Our target was an acid sugar phosphatase from Bacillota, or possibly one domain of it: MKTLVFDLDGTMYRGTQIIESAHQFLDYCIQNKIPFIFLTNNSMRTPQENVKHMQDMGYTNIEPSMFYNSAMAACQYVKKHYEGNRAYYIGKQGMKDALDQEGFIVDDENPDFVFIGLDKDATYKSYSKALSLILNGAKIIGTNNDRILAKPGGFEVGNGSVVDMFEYAANQKSPRIGKPNRAILDLCLDYFGLKEDEIILIGDNLETDIKLGFEQNIETVLVQTGVHKKKDIEQLKIYPTHVVNTLMDLVDYNFD

Our starting binder was this nanobody: DVQLVESGGGLVQPGGSLRLSCAASGFTFIRYTMGWFRQAPGKEREFIGAILRRTGRTWYAYSEKGRFTISRDNSKNTLYLQMNSLRPEDTAVYYCAARGRVPFYENYIDYWGQGTLVTVSS

Structure prediction before any mutation:
């Protein structure tokens, strides 16, 4: 039986609003012992904070060990590919916790790395500090390259735009880690002890969730509860294996 | 053939400490996420925490307040739970659990121990 890999925003909830069909389907998975995990580009929350966030919306069957996020991936990527353990960062508690868990030492003077995760409270001064450290030799490590964040009534700056700002200023490229890049998938599979032929990627975003699986020949499900709809497939030329209106349309689906 | 045998339970005074052990046999220990649950009298069984296969990373229930520490010794096929600053509400039967796949969650558990009673009373 394949393991379901769910995205969060647009798939399980929208901001602070539960997607009820996703809640019902997760209960179905638990009742039928269908294996699952969560994989998110969001680096702002720790797995513990993800549990709290989902519990506040009405989810009851969520534990921290179910989550893998782009901050965890970024830290594990760096440990695998580079020397050094001194880090500065832009980001929230999700970024800080991931650094601590992987044994990085926070250093605001002479770090080996500057990790860039989303921080909606970041300032011109904090960005200038990070840039100074990068120009003095630190490597840029972006957690994900999402261009924008959609919200009710507008848009917010995505982490990828912030990473691009630093890359431009420093004439340096960050490794590509978050979805749709293969790196986060390989690290997630290793973390959970899964093989890529044992998973189904499920999400609402053709350019992250679906593209990741499509390019790797992994089974994917586009759920039309978030960013993209069936009509966007031909425009983007990113082809999910399945398209459903809600996750409850997957009831009785053969996950073998 | 598979056995999980908990030990180290007993009577302890409030504020005290206990270390529980779970000896595992009949399966490849390093391939399993191991964890602890407990069940107080009249209550549903509740998750305490887990230590992941492969990475050894630990995760605790959201309600956990940092008094418990999970560790494992793969050379001895043994799981541990260190409990500090014990309170009367920690009185429960403590269960060792093993899961070879994701998620580590109660109704997915592959193997359960028989449990060991911990009583916290003055």
């Amino acid at each position: 039986m394949k393991t379901l890999v769910f995205d969060l925003d647009g798939t399980m909830y929208r901001g602070t609003q539960i997607i009820e069909s996703a809640h019902q389907f997760l209960d179905y998975c638990i009742q039928n012992k269908i294996p699952f995990i969560f994989l998110t580009n969001n680096s702002m929350r720790t797995p513990q904070e993800n549990v709290k966030h989902m519990q506040d919306m009405g989810y009851t069957n969520i534990e921290p060990s179910m989550f893998y996020n782009s901050a965890m991936a970024a830290c594990q990527y760096v440990k695998k590919h580079y020397e050094g353990n001194r880090a500065y960062y832009i980001g929230k508690q999700g970024m800080k916790d991931a650094l601590d868990q992987e044994g990085f030492i926070v250093d605001d003077e002479n770090p080996d790395f500057v990790f860039i995760g989303l921080d909606k409270d970041a300032t011109y001064k904090s960005y200038s500090k990070a840039l100074s450290l990068i120009l003095n030799g630190a490597k840029i490590i972006g957690t994900n390259n999402d261009r924008i964040l959609a919200k009710p009534g507008g848009f917010e700056v995505g982490n990828g735009s912030v990473v691009d700002m630093f890359e431009y200023a420093a004439n340096q490229k960050s490794p590509r880690i978050g979805k749709p890049n293969r790196a986060i998938l390989d690290l997630c599979l290793d973390y959970f002890g899964l093989k890529e032929d044992e998973i189904i990627l499920i999400g609402d975003n053709l350019e992250t969730d679906i593209k990741l699986g499509f390019e790797q020949n992994i089974e994917t499900v586009l759920v039309q509860t978030g960013v993209h709809k069936k009509k966007d497939i031909e425009q983007l030329k990113i082809y999910p294996t399945h398209v459903v209106n809600t996750l409850m349309d997957l009831v009785d689906y053969n996950f073998d | 053939d598979v056995q999980l045998v908990e030990s180290g339970g007993g009577l302890v005074q409030p504020g005290g400490s206990l270390r529980l052990s779970c000896a595992a046999s009949g399966f490849t220990f390093i391939r399993y996420t191991m964890g602890w649950f407990r069940q107080a009298p009249g209550k549903e069984r509740e998750f305490i925490g887990a230590i992941l296969r492969r990475t050894g990373r630990t995760w605790y229930a959201y309600s956990e307040k940092g008094r418990f520490t999970i560790s494992r010794d793969n050379s001895k096929n043994t799981l541990y739970l260190q409990m500090n600053s014990l309170r009367p509400e920690d009185t429960a039967v403590y269960y060792c659990a093993a899961r070879g796949r994701v998620p580590f969650y109660e109704n997915y558990i592959d193997y359960w121990g028989q449990g060991t009673l911990v009583t916290v009373s003055s």

Let me walk you around the site, numbering sequentially along each chain, with no antibody scheme. The binder's CDR3 loop lay across a largely hydrophobic patch that included the target's Ile30, Phe36, Ile37 and Met66. CDR2 met the target's Asp190 to Gly193 and reached its Gln101, while framework residues touched its Gln48, Lys52 and Glu63. All the structures and binding changes you'll hear about were computed, not measured.

The first candidate, the R54L variant, was predicted to bind more tightly than the start and became the running best. The binder's Arg54, in CDR2, had made a salt bridge and a backbone hydrogen bond with target Asp190 and rested against Gly193. Leucine found no lasting partner. Elsewhere, target Gln48 traded a hydrogen bond with binder Tyr60 for packing with binder Trp59. These contacts didn't readily explain the gain.

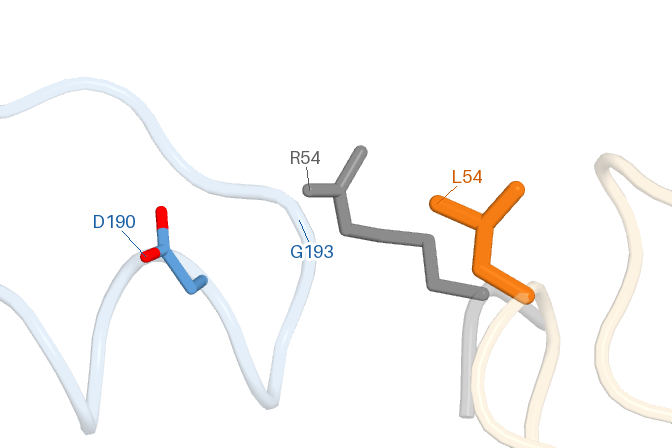
R54L is shown with the old side chain gray, the new one orange, and target Asp190 and Gly193 blue. These views use one predicted model apiece and draw its polar contacts as dashes; some don't hold up in repeat predictions, and the text doesn't count them.

The predicted effect of P103G, in CDR3, was greatly reduced binding relative to the running best. Proline had nestled against the target's Pro35, Phe36 and Met66, and with glycine the binder could not be placed reliably. Losing the ring plausibly cost both packing and loop stiffness.

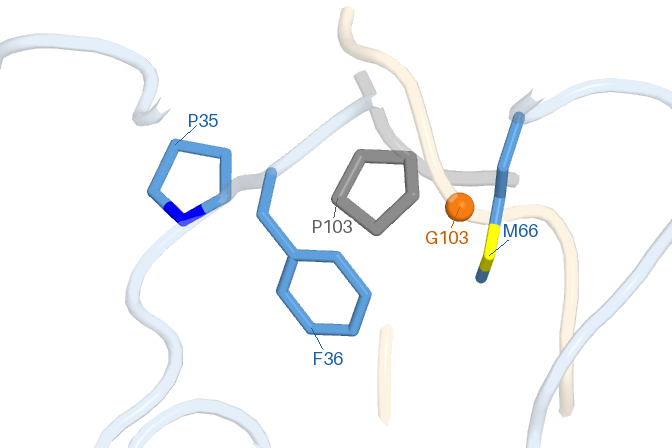
P103G is shown beside target Pro35, Phe36 and Met66.

Versus the running best, L52F was computed to bind far worse. This CDR2 leucine had leaned on target Tyr191, and the candidate yielded no trustworthy complex. Phenylalanine is hydrophobic too, so I suspected its size and shape.

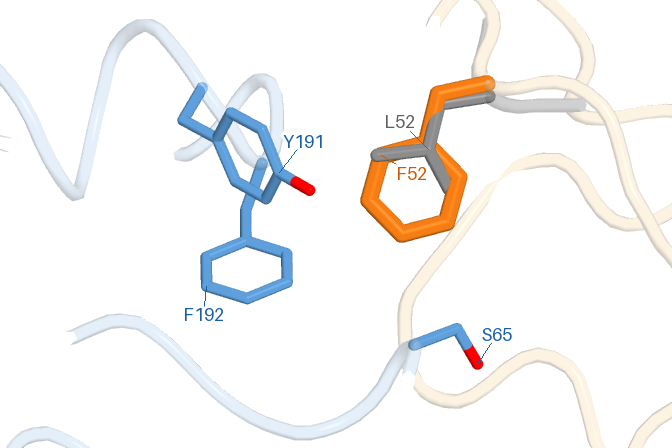
L52F appears with target Ser65, Tyr191 and Phe192.

It seemed that N107Q, placed in the running best, was very unfavorable to predicted binding. The binder's Asn107, in CDR3, had sat against target Ile30, whereas glutamine left the binding mode uncertain. The mutation kept the amide, so perhaps the extra methylene was hard to accommodate.

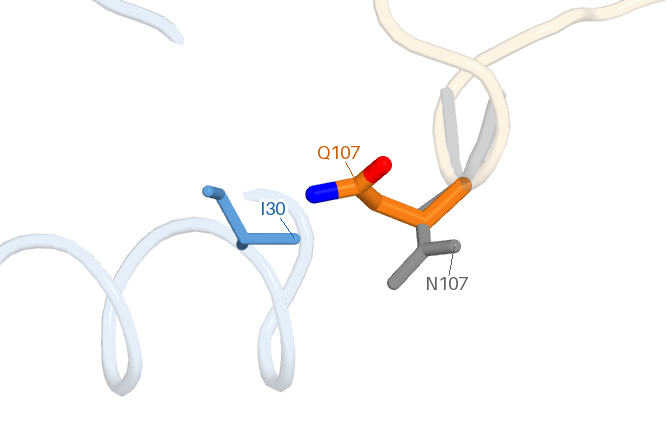
N107Q is laid onto the earlier design's pose beside target Ile30.

If I had to sum up the prediction for V102Q, it'd be much worse. This CDR3 valine had tucked against the target's Ile37, Phe192 and Leu194. No dependable arrangement emerged with glutamine, whose amide would likely give up water there without finding hydrogen-bond partners.

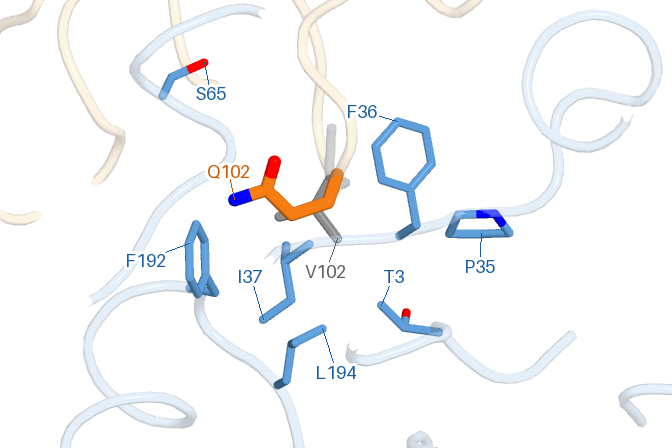
V102Q is overlaid on the earlier pose near target Ile37, Phe192 and Leu194.

The Y108Q candidate was expected to bind far less strongly than the running best. The binder's Tyr108, also in CDR3, had covered target Ile30, Lys33, Ile34 and Phe36 and hydrogen-bonded to the backbone of Cys29 and Ile34. Glutamine gave no convincing complex, presumably because an amide couldn't replace the ring's broad surface.

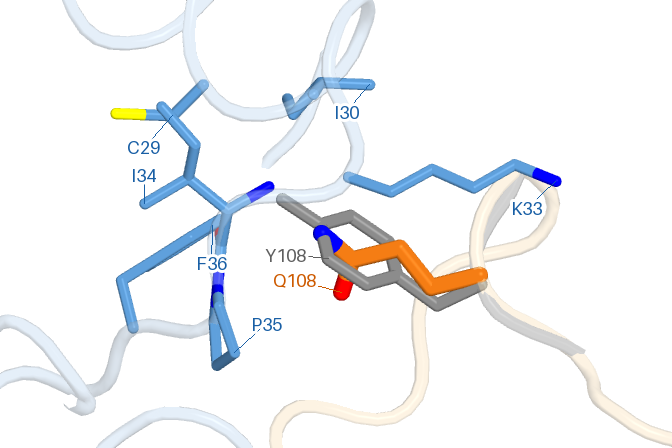
Y108Q is set on the earlier pose among target Cys29, Ile30, Lys33, Ile34 and Phe36.

The Y105E variant was modelled as binding much less tightly than the running best. This CDR3 tyrosine had lain against the target's Ile30, Asn61, Glu63 and Met66. With glutamate the binder's position was unresolved, but a negative charge seemed ill suited to two hydrophobic side chains and another acid.

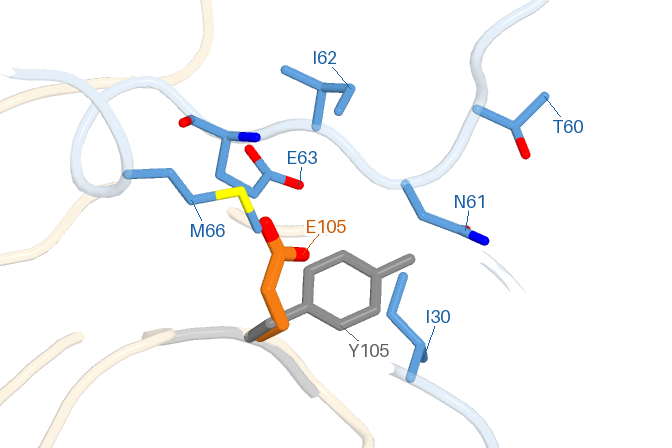
Y105E is laid onto the earlier pose with target Ile30, Asn61, Glu63 and Met66.

The computed effect of Y105I was improved binding, and the mutation joined R54L in the running best. Isoleucine touched the same target residues as tyrosine had: Ile30, Asn61, Glu63 and Met66. So this position didn't need an aromatic ring. A compact hydrophobic side chain may have fitted more comfortably, though the unchanged partners couldn't settle that.

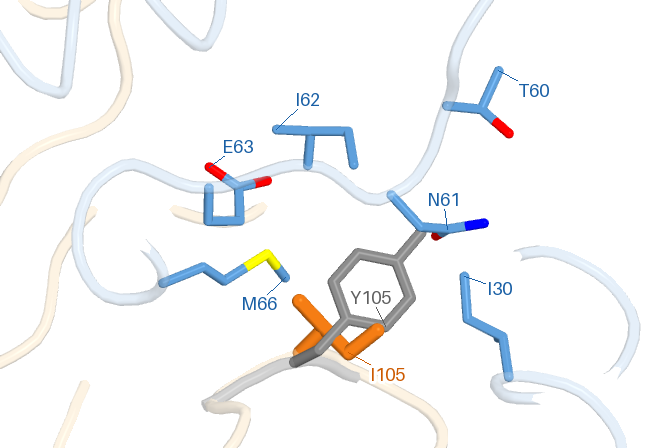
Y105I appears among target Ile30, Asn61, Glu63 and Met66.

Versus the running best, R101D was predicted to bind better, and it too was carried forward. The CDR3 arginine had hydrogen-bonded to the backbone of target Met1. Aspartate only grazed target Pro35 and Leu194, and binder Pro103 lost its contact with that proline. Contacts alone didn't account for the result, although a negative charge might have suited the target's nearby amino terminus and Lys2.

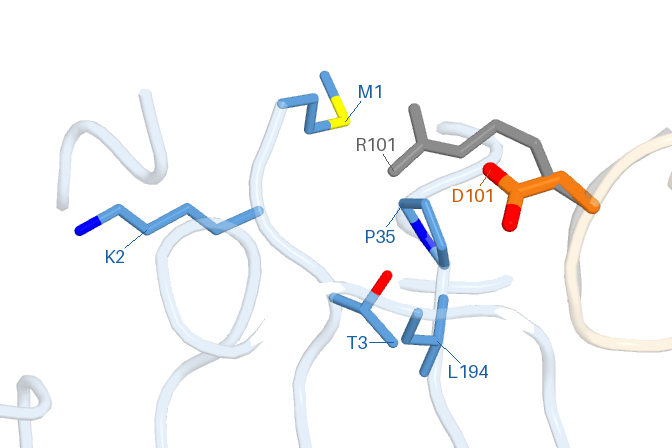
R101D is shown with target Met1, Lys2, Pro35 and Leu194.

In that running best, R57E appeared strongly unfavorable to modelled binding. The binder's Arg57, in CDR2, had formed a salt bridge with target Glu102, hydrogen-bonded to target Gln101, and lain along that glutamine and Tyr191. The candidate had no reliable placement. Reversing the charge probably turned attraction into repulsion.

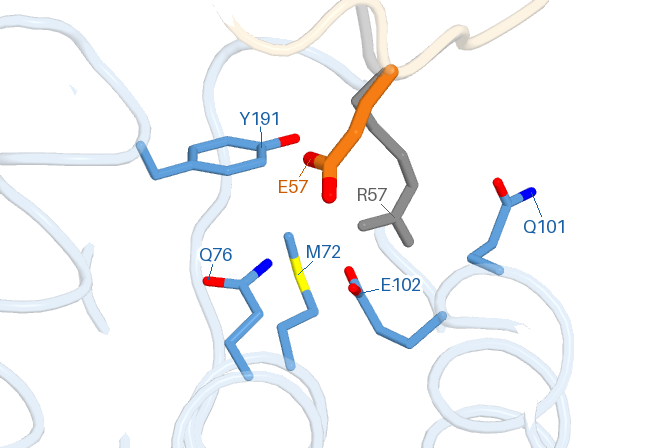
R57E is overlaid on the earlier pose near target Gln101, Glu102 and Tyr191.

In a word, the prediction for Y108L was worse. Of the tyrosine's target partners, leucine kept only Lys33, giving up the backbone hydrogen bonds and the packing against Ile30, Ile34 and Phe36. Next door, binder Asn107 lost its hydrogen bond to the backbone of target Ile30. Being hydrophobic was apparently not enough here.

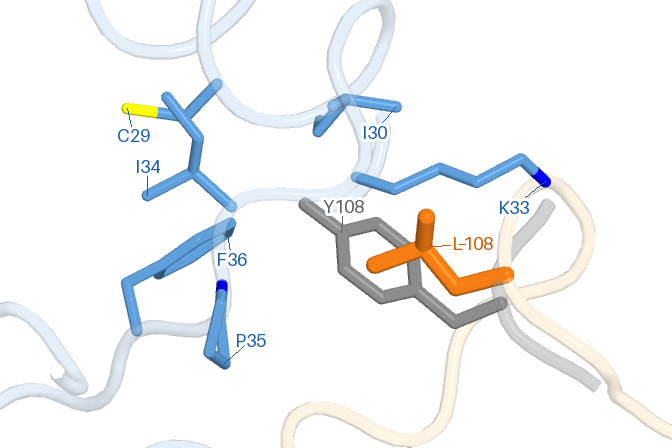
Y108L appears with target Ile30, Lys33, Ile34 and Phe36.

The Y108F candidate was expected to bind about as strongly as the running best, which kept its tyrosine. Phenylalanine lost the hydrogen bonds but still covered target Ile30, Lys33, Ile34 and Phe36, and binder Pro103 regained target Pro35. Put that beside glutamine and leucine, and you can infer that the ring mattered more than the hydroxyl.

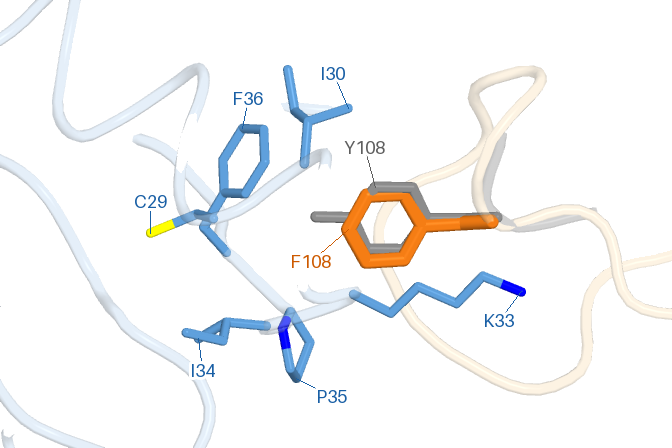
Y108F is shown among target Cys29, Ile30, Lys33, Ile34 and Phe36.

The P103L variant was predicted to bind far less tightly than the running best. Proline had been resting on target Phe36 and Met66, and leucine produced no credible docking. It offered hydrophobic surface, but presumably lacked proline's compact shape and restraint on the backbone.

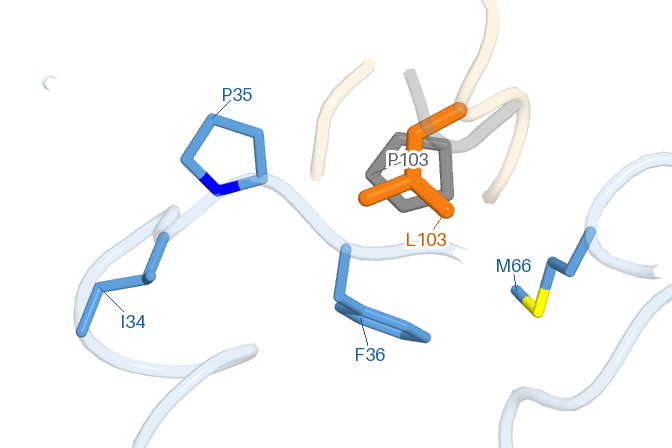
P103L is set on the earlier pose beside target Pro35, Phe36 and Met66.

The modelled effect of L52N was sharply reduced binding relative to the running best. Where leucine had met target Tyr191, asparagine left no well-defined interface. The two are roughly similar in size, which suggested that the aromatic ring needed a nonpolar partner.

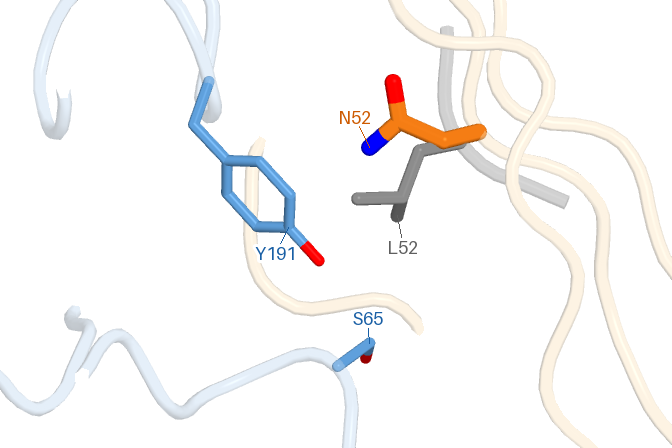
L52N appears beside target Ser65 and Tyr191.

Versus the running best, P103V was computed to bind far worse. Valine touched target Pro35 in place of Phe36 and Met66, and the binder shifted. New contacts formed, but binder Phe47 left target Glu63, binder Leu52 slid from target Tyr191 to Phe192, and binder Arg53 lost its hydrogen bond to that phenylalanine. Together with glycine and leucine, this pointed to proline setting the loop's shape.

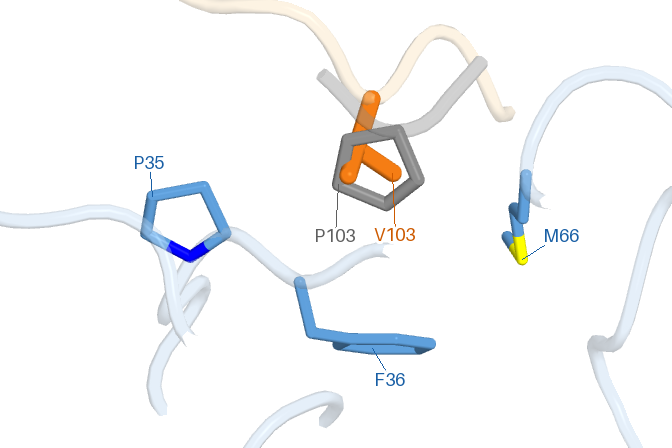
P103V is shown with target Pro35, Phe36 and Met66.

It seemed that R53L, placed in the running best, was highly unfavorable to predicted binding. This CDR2 arginine had hydrogen-bonded to the backbone of target Phe192 and Gly193. A leucine side chain cannot do that, which may be why the candidate had no clear bound orientation.

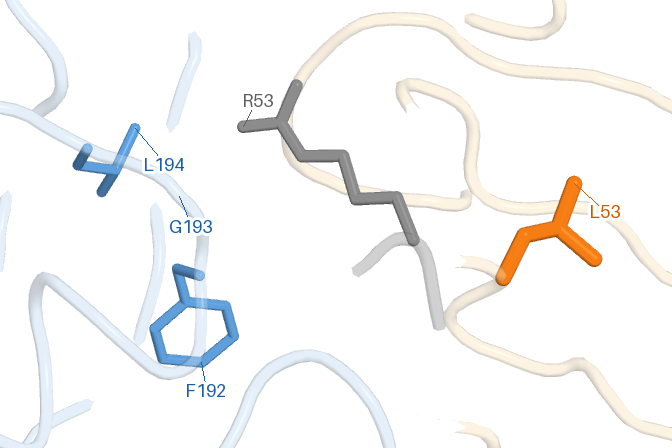
R53L is laid onto the earlier pose near target Phe192, Gly193 and Leu194.

If I had to sum up the computed outcome of L52Y, it'd be far worse. Tyrosine left target Tyr191 for Phe192, touching it and hydrogen-bonding to its backbone. Meanwhile binder Thr55 lost target Tyr191, and binder Arg57 lost target Gln101. As with L52F, the ring was probably too bulky for this spot.

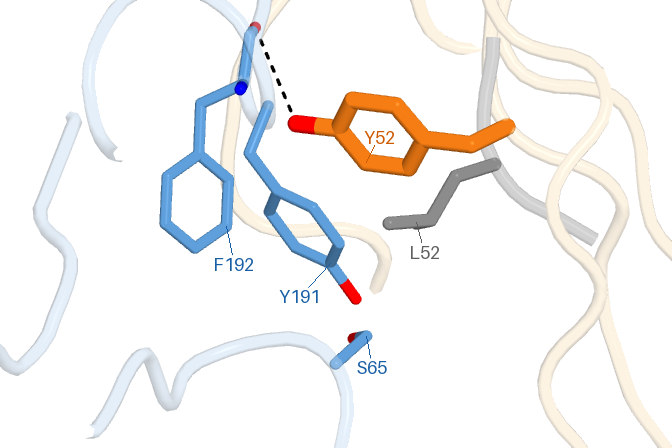
L52Y appears with target Ser65, Tyr191 and Phe192.

So the best design overall combined R54L, R101D and Y105I. It was predicted to bind far better than the start, with a confidently modelled interface, and this was its sequence: DVQLVESGGGLVQPGGSLRLSCAASGFTFIRYTMGWFRQAPGKEREFIGAILRLTGRTWYAYSEKGRFTISRDNSKNTLYLQMNSLRPEDTAVYYCAARGDVPFIENYIDYWGQGTLVTVSS

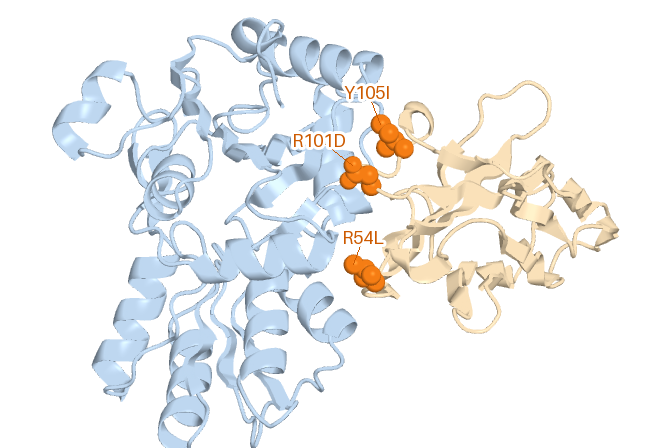
The whole final complex shows the target in pale blue and the binder in pale orange, with the R54L, R101D and Y105I side chains as orange spheres.

What did this target want from a binder? In CDR3, the predictions favored well-fitted hydrophobic side chains: Val102 against target Ile37 and Phe192, Pro103 against target Phe36 and Met66, Ile105 against target Ile30 and Met66, and an aromatic ring at 108, either tyrosine or phenylalanine. They also preferred the shorter amide, asparagine, at 107.

In CDR2, they favored Leu52 against target Tyr191, Arg53 for hydrogen bonds to the target's backbone, and Arg57 opposite target Gln101 and Glu102. The binder's Phe47, Thr55, Trp59 and Tyr62 made contacts too, but were never varied. At binder positions 54 and 101, leucine and aspartate respectively were preferred to arginine, despite making little contact.

As for what to avoid in the binder, the predictions argued against replacing Pro103, Arg53 or Arg57, against aromatic bulk at 52 or losing the ring at 108, and against amides or acids at the hydrophobic contacts made by 52, 102 and 105.